Editing a minibinder against a DUF1819 family protein

The target is a DUF1819 family protein from Balneolaceae.

Target sequence: MKYRFSFTASNAMIPEFIKVANNVHNGEDPDELSNSVLGREKGATNKRQFQEMRKRIKTLTAPQIKILSEGTIDEQKHITHLALCKTYGIYRDFVTDVLYEKVQVYDQQLSELDMNSFFSKKKMDHPELEALAESTEKKVRQVIYRMLQQVGIIDSVSNPSILIPTLSTRVKNVIINDDPNWLRCFLQNN

Starting binder sequence: MRRYYDEGLTEEDVEDFAFALLSGEGLLDALDEFLEYLRRRGPRSWREIRELFEEFRRERRRR

Modelled complex:
């Protein structure tokens, strides 16, 4: 599967994603939403960010969108994380290939070596990753950490520690009813 | 062993990659211009898009 890097201009954007979820939950077709939903100035950046929000929301089931619209802040963060994992292969693979594996051996500290090793390995199988300009790759690395921090999977972008999320019963249920394999992205060892 | 065709590039893939390259340089205002540039040049691989991006940047700097 080809990696996409369009999240670099949009990060997790949780407040904006919740606005999109509210509109879809209230019956709006995600393909018919106007980019004015974000309440921002028009332009290439806003249009692209809105396109990304539509892609993310379309990965979620109706029950998942309901929680994103009406849930607690922690539940909204967790559903956002689910959407990021479903939408962006490099983000998902970092979570499953690095974070999940480190938690299995009781190592919750992330280092530059972890990220460097991950990128070196993935470049072997992803020519799109290898082809990135140096500045773009640096941005991709930074935004992956930023998104993980925004959704509560790491505690900070500087010297990050992995935080194993505690899923509410209803979040766990809407993930299991969709596909229980997604629980791996929440570092769950069940 | 490089494939001569990086087949499966869609218009969406090219736009996503172009956006990411511009974002990394703070050049998002040039998105439409760069996409038009790519359309005229007809890249067939990720590497060609990146090479054209570097050429595009050099040409803009001279203006």
């Amino acid at each position: 599967m080809k990696y996409r890097f369009s999240f670099t201009a949009s990060n997790a954007m949780i407040p904006e994603f919740i606005k999109v979820a509210n509109n879809v939950h209230n019956g709006e077709d995600p393909d018919e939403l106007s980019n004015s939903v974000l309440g921002r100035e028009k332009g290439a950046t806003n249009k692209r960010q809105f396109q990304e929000m539509r892609k993310r929301i379309k990965t979620l089931t109706a029950p998942q969108i309901k929680i994103l619209s009406e849930g607690t802040i922690d539940e909204q963060k967790h559903i956002t994380h689910l959407a990021l994992c479903k939408t962006y292969g490099i983000y998902r693979d970092f979570v499953t290939d690095v974070l999940y594996e480190k938690v299995q051996v009781y190592d919750q500290q992330l280092s530059e070596l972890d990220m460097n090793s991950f990128f070196s390995k993935k470049k072997m199988d992803h020519p799109e990753l290898e082809a990135l300009a140096e500045s773009t790759e640096k941005k991709v690395r930074q935004v992956i950490y930023r998104m993980l921090q925004q959704v509560g999977i790491i505690d900070s972008v500087s010297n990050p520690s992995i935080l194993i999320p505690t899923l509410s019963t209803r979040v766990k249920n809407v993930i299991i009813n969709d596909d229980p394999n997604w629980l791996r992205c929440f570092l769950q060892n069940n | 062993m490089r494939r001569y065709y990086d087949e499966g590039l869609t218009e969406e893939d090219v736009e996503d990659f172009a956006f990411a390259l511009l974002s990394g340089e703070g050049l998002l205002d040039a998105l439409d211009e760069f996409l038009e540039y790519l359309r005229r040049r007809g890249p067939r691989s990720w590497r060609e898009i990146r090479e054209l991006f570097e050429e595009f940047r050099r040409e803009r700097r001279r203006r």

All structures and binding outcomes here are computed predictions, and none has been measured.

Step 1. Problem: Binder L31, in helix 2, has no steady contact with the target. Is L31E worth making? Solution: Probably, since a gain in binding is predicted. E31 forms a salt bridge with target R48, which may explain the gain, although binder D16 loses its hydrogen bonds to target F5 and S6. This becomes the parent sequence, the best design so far and the base for further edits.

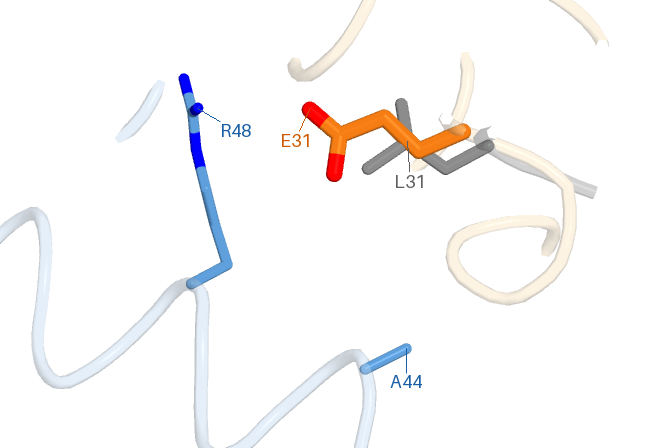
L31E beside target A44 and R48, with the old side chain gray, the new one orange and target residues blue. Each close-up shows one of several predicted models, with close polar atoms joined by dashes; the text follows the consensus of the predictions, so the two can differ.

Step 2. Problem: Binder E15, in helix 1, only grazes target R48. Should we worry that E15R will harm binding? Solution: No, predicted binding is about the same. R15 makes no steady contact, so this position seems to contribute little. The parent sequence stays.

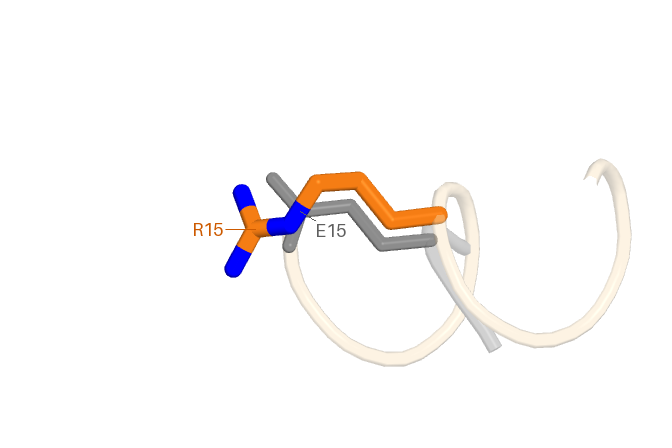
E15R, with no target residue near enough to draw.

Step 3. Problem: Binder loop residue G8 hydrogen-bonds through its backbone to target K2, and S23 in helix 1 hydrogen-bonds to target T8. In helix 3, R47 brushes target A131 and R61 has no steady partner. Does G8A+S23D+R47M+R61A favour binding or disfavour it? Solution: The prediction favours it. A8 and D23 keep those bonds, D23 adds a salt bridge to target K139, and M47 packs against A131. Binder A20 and R50 gain hydrogen bonds to target T136 and L132, respectively. The added charge pairing and packing plausibly help, but no edit can be credited alone. This is the new parent sequence.

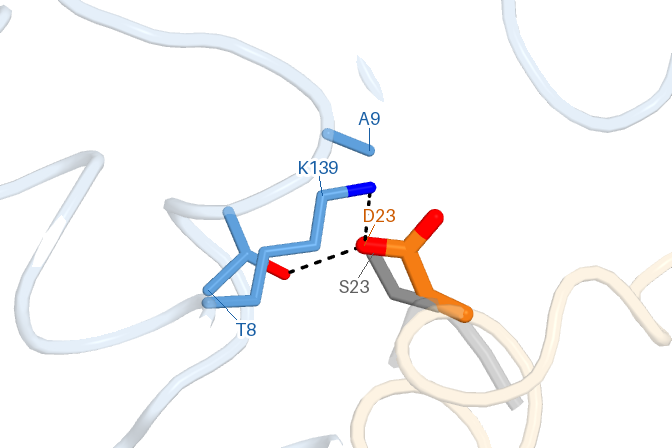
S23D with target T8, A9 and K139.

Step 4. Problem: Binder loop residue T10 grazes target K2. In helix 1, F17 rests against target F5, E128, A131 and L132, F19 against A9 and R48, and L21 against A133. What does T10Q+F17Y+F19R+L21V do to binding? Solution: Predicted binding becomes much weaker. The binder shifts, Y17 loses target F5 and E128, and R19 sits near positive target R48 and K55. Repulsion and disrupted packing may both contribute. The edits are dropped.

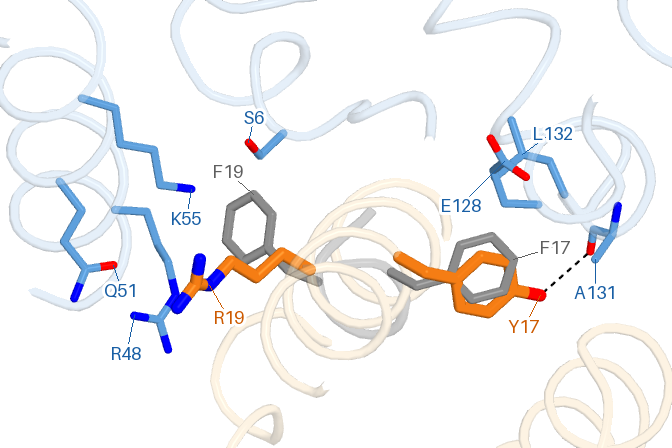
F19R and F17Y with target residues including R48, K55, A131 and L132.

Step 5. Problem: In binder helix 1, E12 forms a salt bridge with target K55, and D16 with R4, R48 and K55. Binder L9 skims target K2, and E31 now only skims target A44. Is L9A+E12A+D16H+E31D worthwhile? Solution: Probably not; binding is predicted to fall sharply. No reliable bound structure emerges, perhaps because acids facing a positive patch are removed. The parent sequence stands.

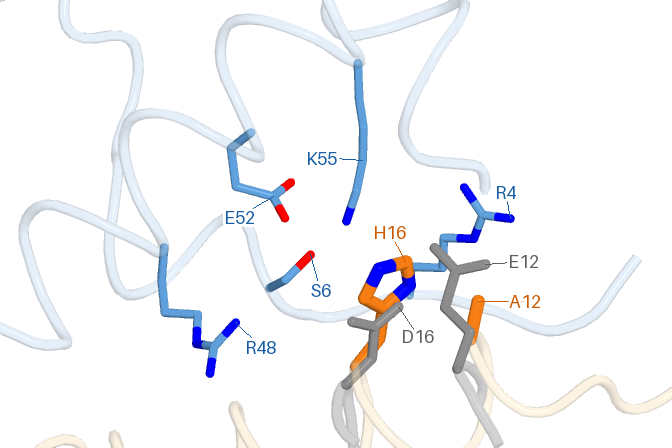
D16H and E12A with target R4, S6, R48, E52 and K55.

Step 6. Problem: Binder D16 pairs with target R4, R48 and K55, but also lies near negative E52. Is there reason to fear D16L? Solution: Yes, binding is predicted to worsen. L16 lies against R4 but cannot form salt bridges, and binder A20 loses target F5. Binder E12 and D13 pick up R4, apparently without making up the loss. D16 stays.

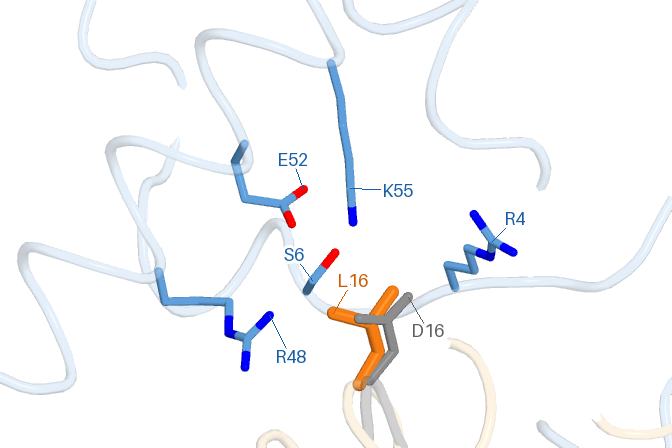
D16L with target R4, S6, R48, E52 and K55.

Step 7. Problem: Binder A8 bonds to target K2. Along helix 1, F19 contacts target A9 and R48, A20 contacts F5 and T136, and L21 contacts A133. Does A8V+F19R+A20P+L21K help binding or hinder it? Solution: It is predicted to hinder it greatly, and the binder cannot be placed with confidence. Proline may distort the helix, while positive charges replace hydrophobic contacts. The edits are discarded.

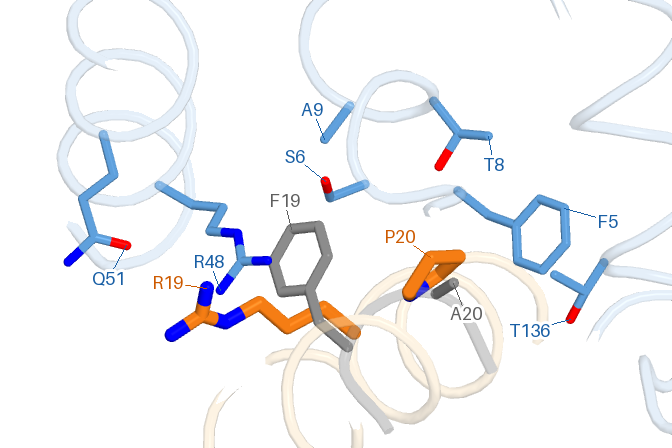
F19R and A20P, overlaid on the earlier design's pose, with target residues including F5, A9, R48 and T136.

Step 8. Problem: Binder R50, in helix 3, lies along target A131, L132 and A133 and hydrogen-bonds to the backbone of the first two. What consequence does R50M have? Solution: Modelled binding becomes weaker. M50 retains only packing with A131. Methionine cannot donate side-chain hydrogen bonds, which probably accounts for the loss. R50 stays.

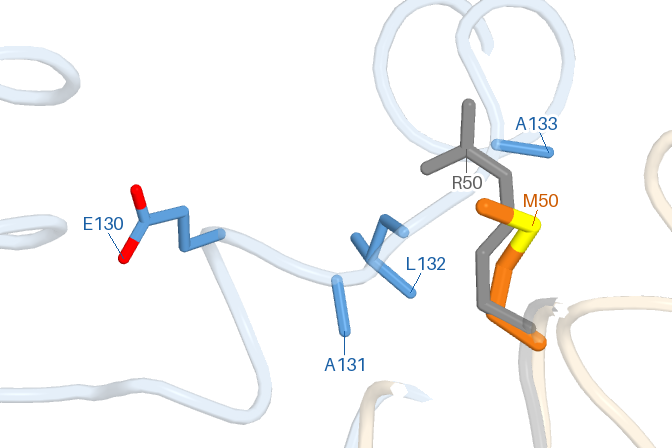
R50M with target E130, A131, L132 and A133.

Step 9. Problem: Binder loop residue Y4 has no steady partner, D23 engages target T8 and K139, and E25 hydrogen-bonds to target S135. In helix 3, W46 covers target K2, P127 and E128. Is Y4F+D23S+E25R+W46F worth trying? Solution: Probably not, as binding is predicted to fall. F46 and R25 keep their partners, but S23 loses K139. Binder E12 and D13 pair with target R4, while E12 loses K55 and D16 loses its bridges to R4 and R48. This rearrangement may be the cost. The parent sequence is unchanged.

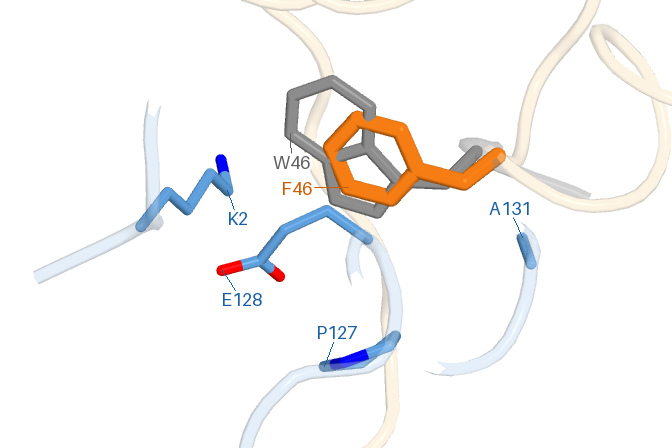
W46F with target K2, P127, E128 and A131.

Step 10. Problem: Binder G24, in helix 1, lightly touches target S135, T136 and K139. Might G24R damage binding? Solution: Yes, a large loss is predicted, with no dependable docking arrangement. Arginine is probably too bulky for this gap, and K139 may repel it. G24 stays.

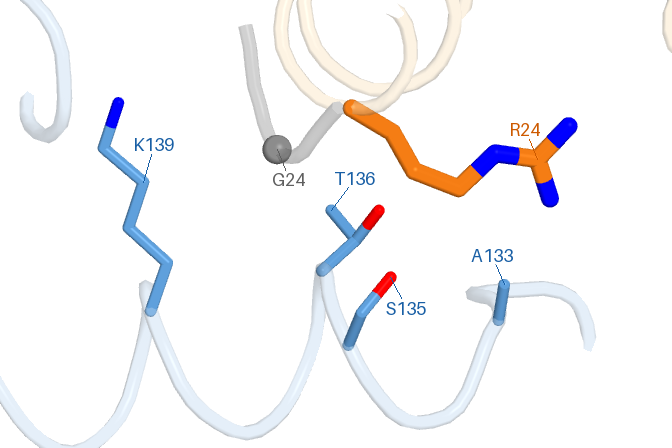
G24R with target A133, S135, T136 and K139.

Step 11. Problem: Binder L9, in the loop before helix 1, grazes target K2. Does L9I favour binding or disfavour it? Solution: Neither, by the prediction. I9 makes the same faint contact, as suits a conservative swap at the interface edge. The parent sequence keeps L9.

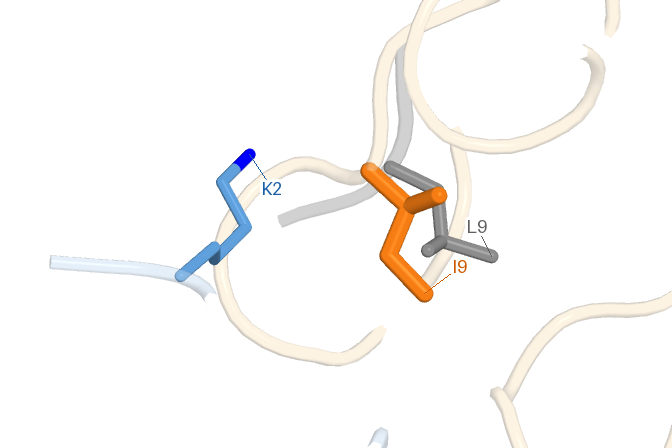
L9I with target K2.

Step 12. Problem: Binder loop residues R2 and D6 lack steady contacts, G24 skims target S135, T136 and K139, and M47 packs against target A131. How does R2S+D6E+G24A+M47E affect binding? Solution: Predicted binding is essentially unchanged. A24 settles against T136, while E47 hardly reaches A131, and binder A20 and R50 lose their hydrogen bonds to target T136 and L132. Gains and losses may cancel. The edits are not adopted.

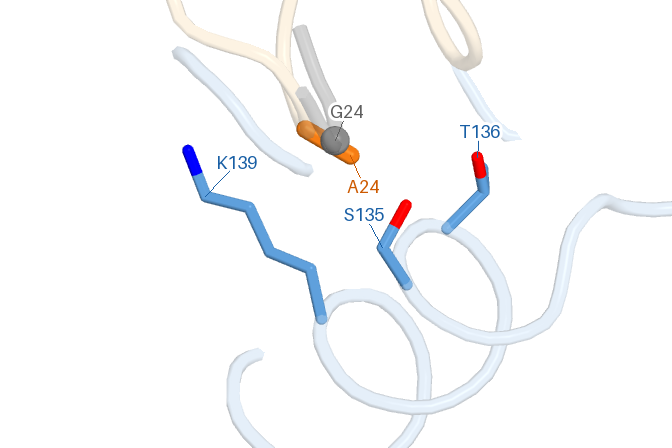
G24A with target S135, T136 and K139.

Step 13. Problem: Binder A8 and T10 sit by target K2, G24 is near target T136, and R50 grips the target loop from A131 to A133. Would A8W+T10W+G24H+R50T pay off? Solution: Probably not; a steep drop in binding is predicted, and no trustworthy complex appears. Histidine may crowd position 24, and threonine is likely too short to replace R50, though neither is tested alone. The parent sequence remains.

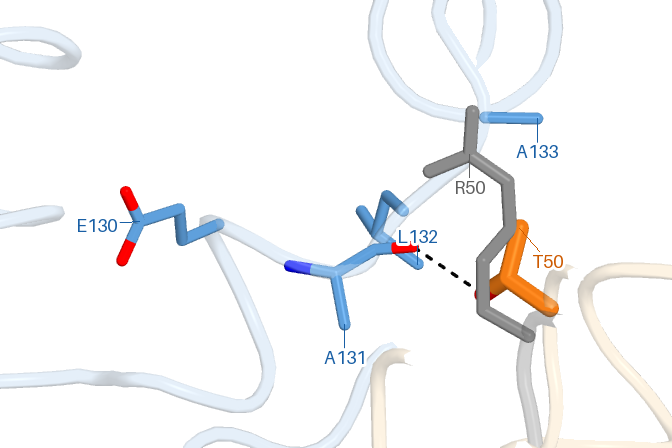
R50T with target E130, A131, L132 and A133.

Step 14. Problem: Binder D16 bridges target R4, R48 and K55. Should D16I concern us? Solution: Yes, predicted binding is far worse. I16 packs against target S6, the salt bridges at this position vanish, and binder A20 loses target F5. As with leucine, the missing charge is the likely cause; the contacts do not explain why isoleucine fares worse. D16 stays.

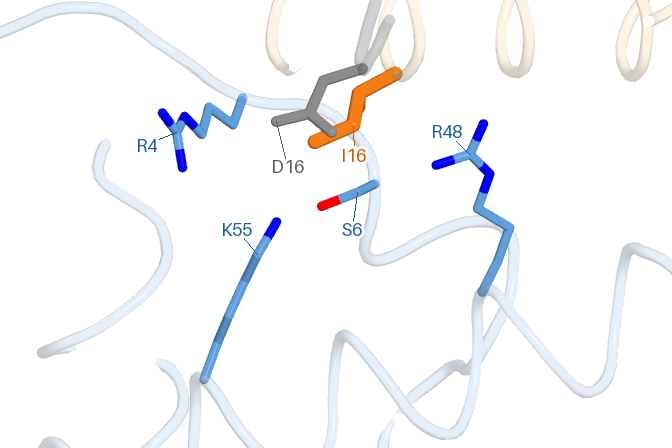
D16I with target R4, S6, R48 and K55.

Step 15. Problem: Binder D13, in helix 1, pairs with target K2, and D16 with target R4, R48 and K55. Binder G24 brushes the target around T136, and loop residue L28 brushes target T45. Does D13L+D16I+G24Y+L28T work for binding or against it? Solution: Strongly against it, in a prediction that leaves the binder's placement uncertain. D16I is already costly alone, and losing another acid and enlarging position 24 may add to that. The edits are dropped.

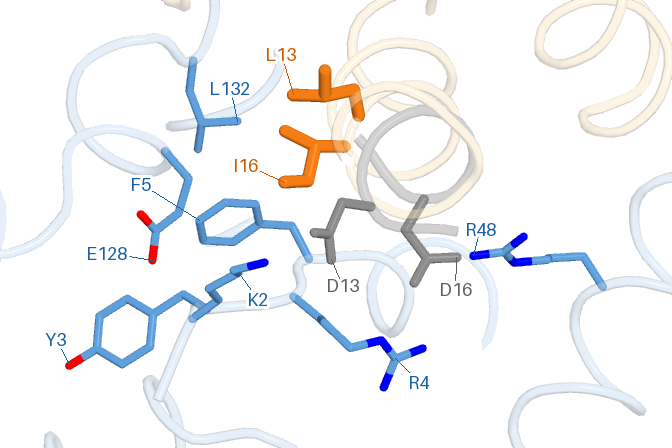
D16I and D13L, overlaid on the earlier design's pose, with target residues including K2, R4 and R48.

Step 16. Problem: Binder A8 bonds to target K2, E25 bonds to target S135, E31 grazes target A44, and W46 covers target K2, P127 and E128. What follows from A8L+E25H+E31L+W46Q? Solution: Computed binding becomes much weaker, with no credible bound arrangement. Losing the aromatic surface at 46 and reversing step 1 are possible causes, but they cannot be separated. The parent sequence holds.

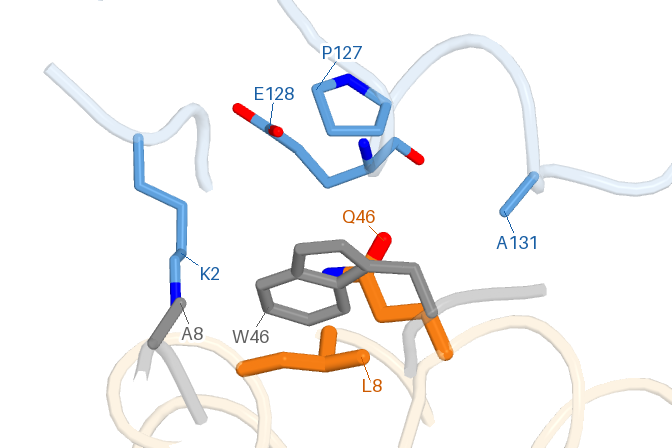
W46Q and A8L with target K2, P127, E128 and A131.

Step 17. Problem: Binder E25, at the end of helix 1, hydrogen-bonds to target S135. Is E25K worth it? Solution: Probably not; binding is predicted to decline. K25 touches S135 without that bond. The lost bond may matter, as may the charge reversal, since R25 keeps the bond in the unfavourable combination of step 9. E25 stays.

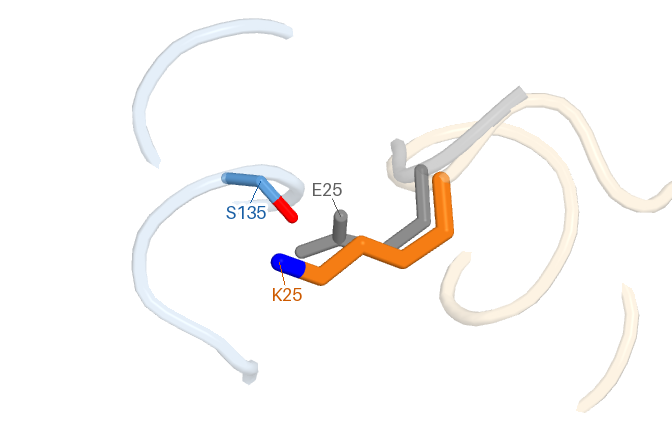
E25K with target S135.

Step 18. Problem: Binder F19 rests on target A9 and R48, and D23 engages target T8 and K139. Binder E31 skims target A44, and E54, in helix 3, skims target A133. Could F19V+D23S+E31K+E54D hurt binding? Solution: Yes, binding is predicted to worsen. V19 trades A9 for target S6, S23 bonds to the target backbone but loses K139, and K31 puts positive charge near R48. Binder E12 also loses target K55. Poorer charge matching is a plausible reason, and the edits are not kept.

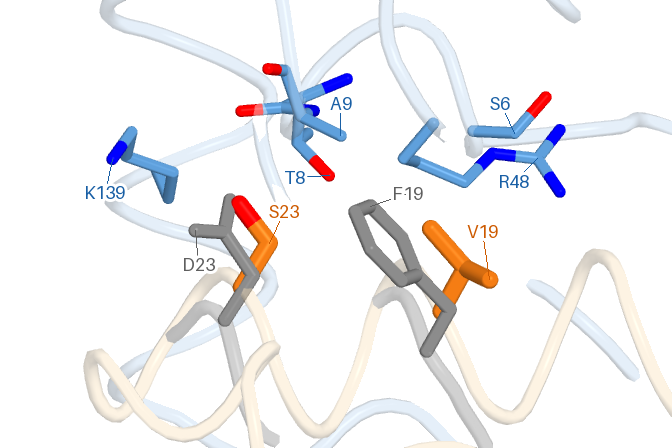
D23S and F19V with target S6, T8, A9, R48 and K139.

The best design overall comes from step 3. It carries G8A+S23D+L31E+R47M+R61A and is predicted to bind better than the start, with a confidently modelled interface.

Final binder sequence: MRRYYDEALTEEDVEDFAFALLDGEGLLDAEDEFLEYLRRRGPRSWMEIRELFEEFRRERARR

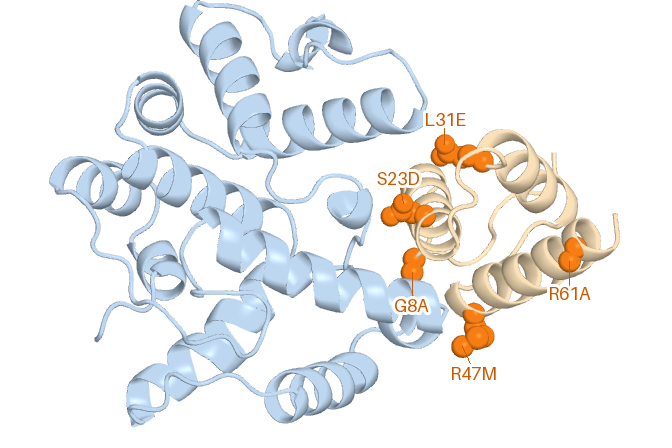
The final complex, with the target pale blue, the binder pale orange and side chains that differ from the start as orange spheres.

Against this target, the predictions favour a binder that meets positive residues with acids. The clearest case is binder D16, facing target R4, R48 and K55. Binder E12, D13 and D23 pair with target K55, K2 and K139, and glutamate is preferred to leucine at 31, although its bridge to R48 does not persist.

Hydrophobic packing comes from binder F17, F19, A20, L21 and W46, though these are only edited in combinations. Binder R50 supplies hydrogen bonds to the target backbone at A131 and L132, and E25 bonds to target S135. Position 24 appears to need glycine or alanine, while 9 and 15 tolerate the edits tried.

The predictions argue against hydrophobic replacements at 16, methionine at 50, bulk at 24 and lysine at 25. Less directly, they warn against positive charge at 19 or 31 and proline at 20.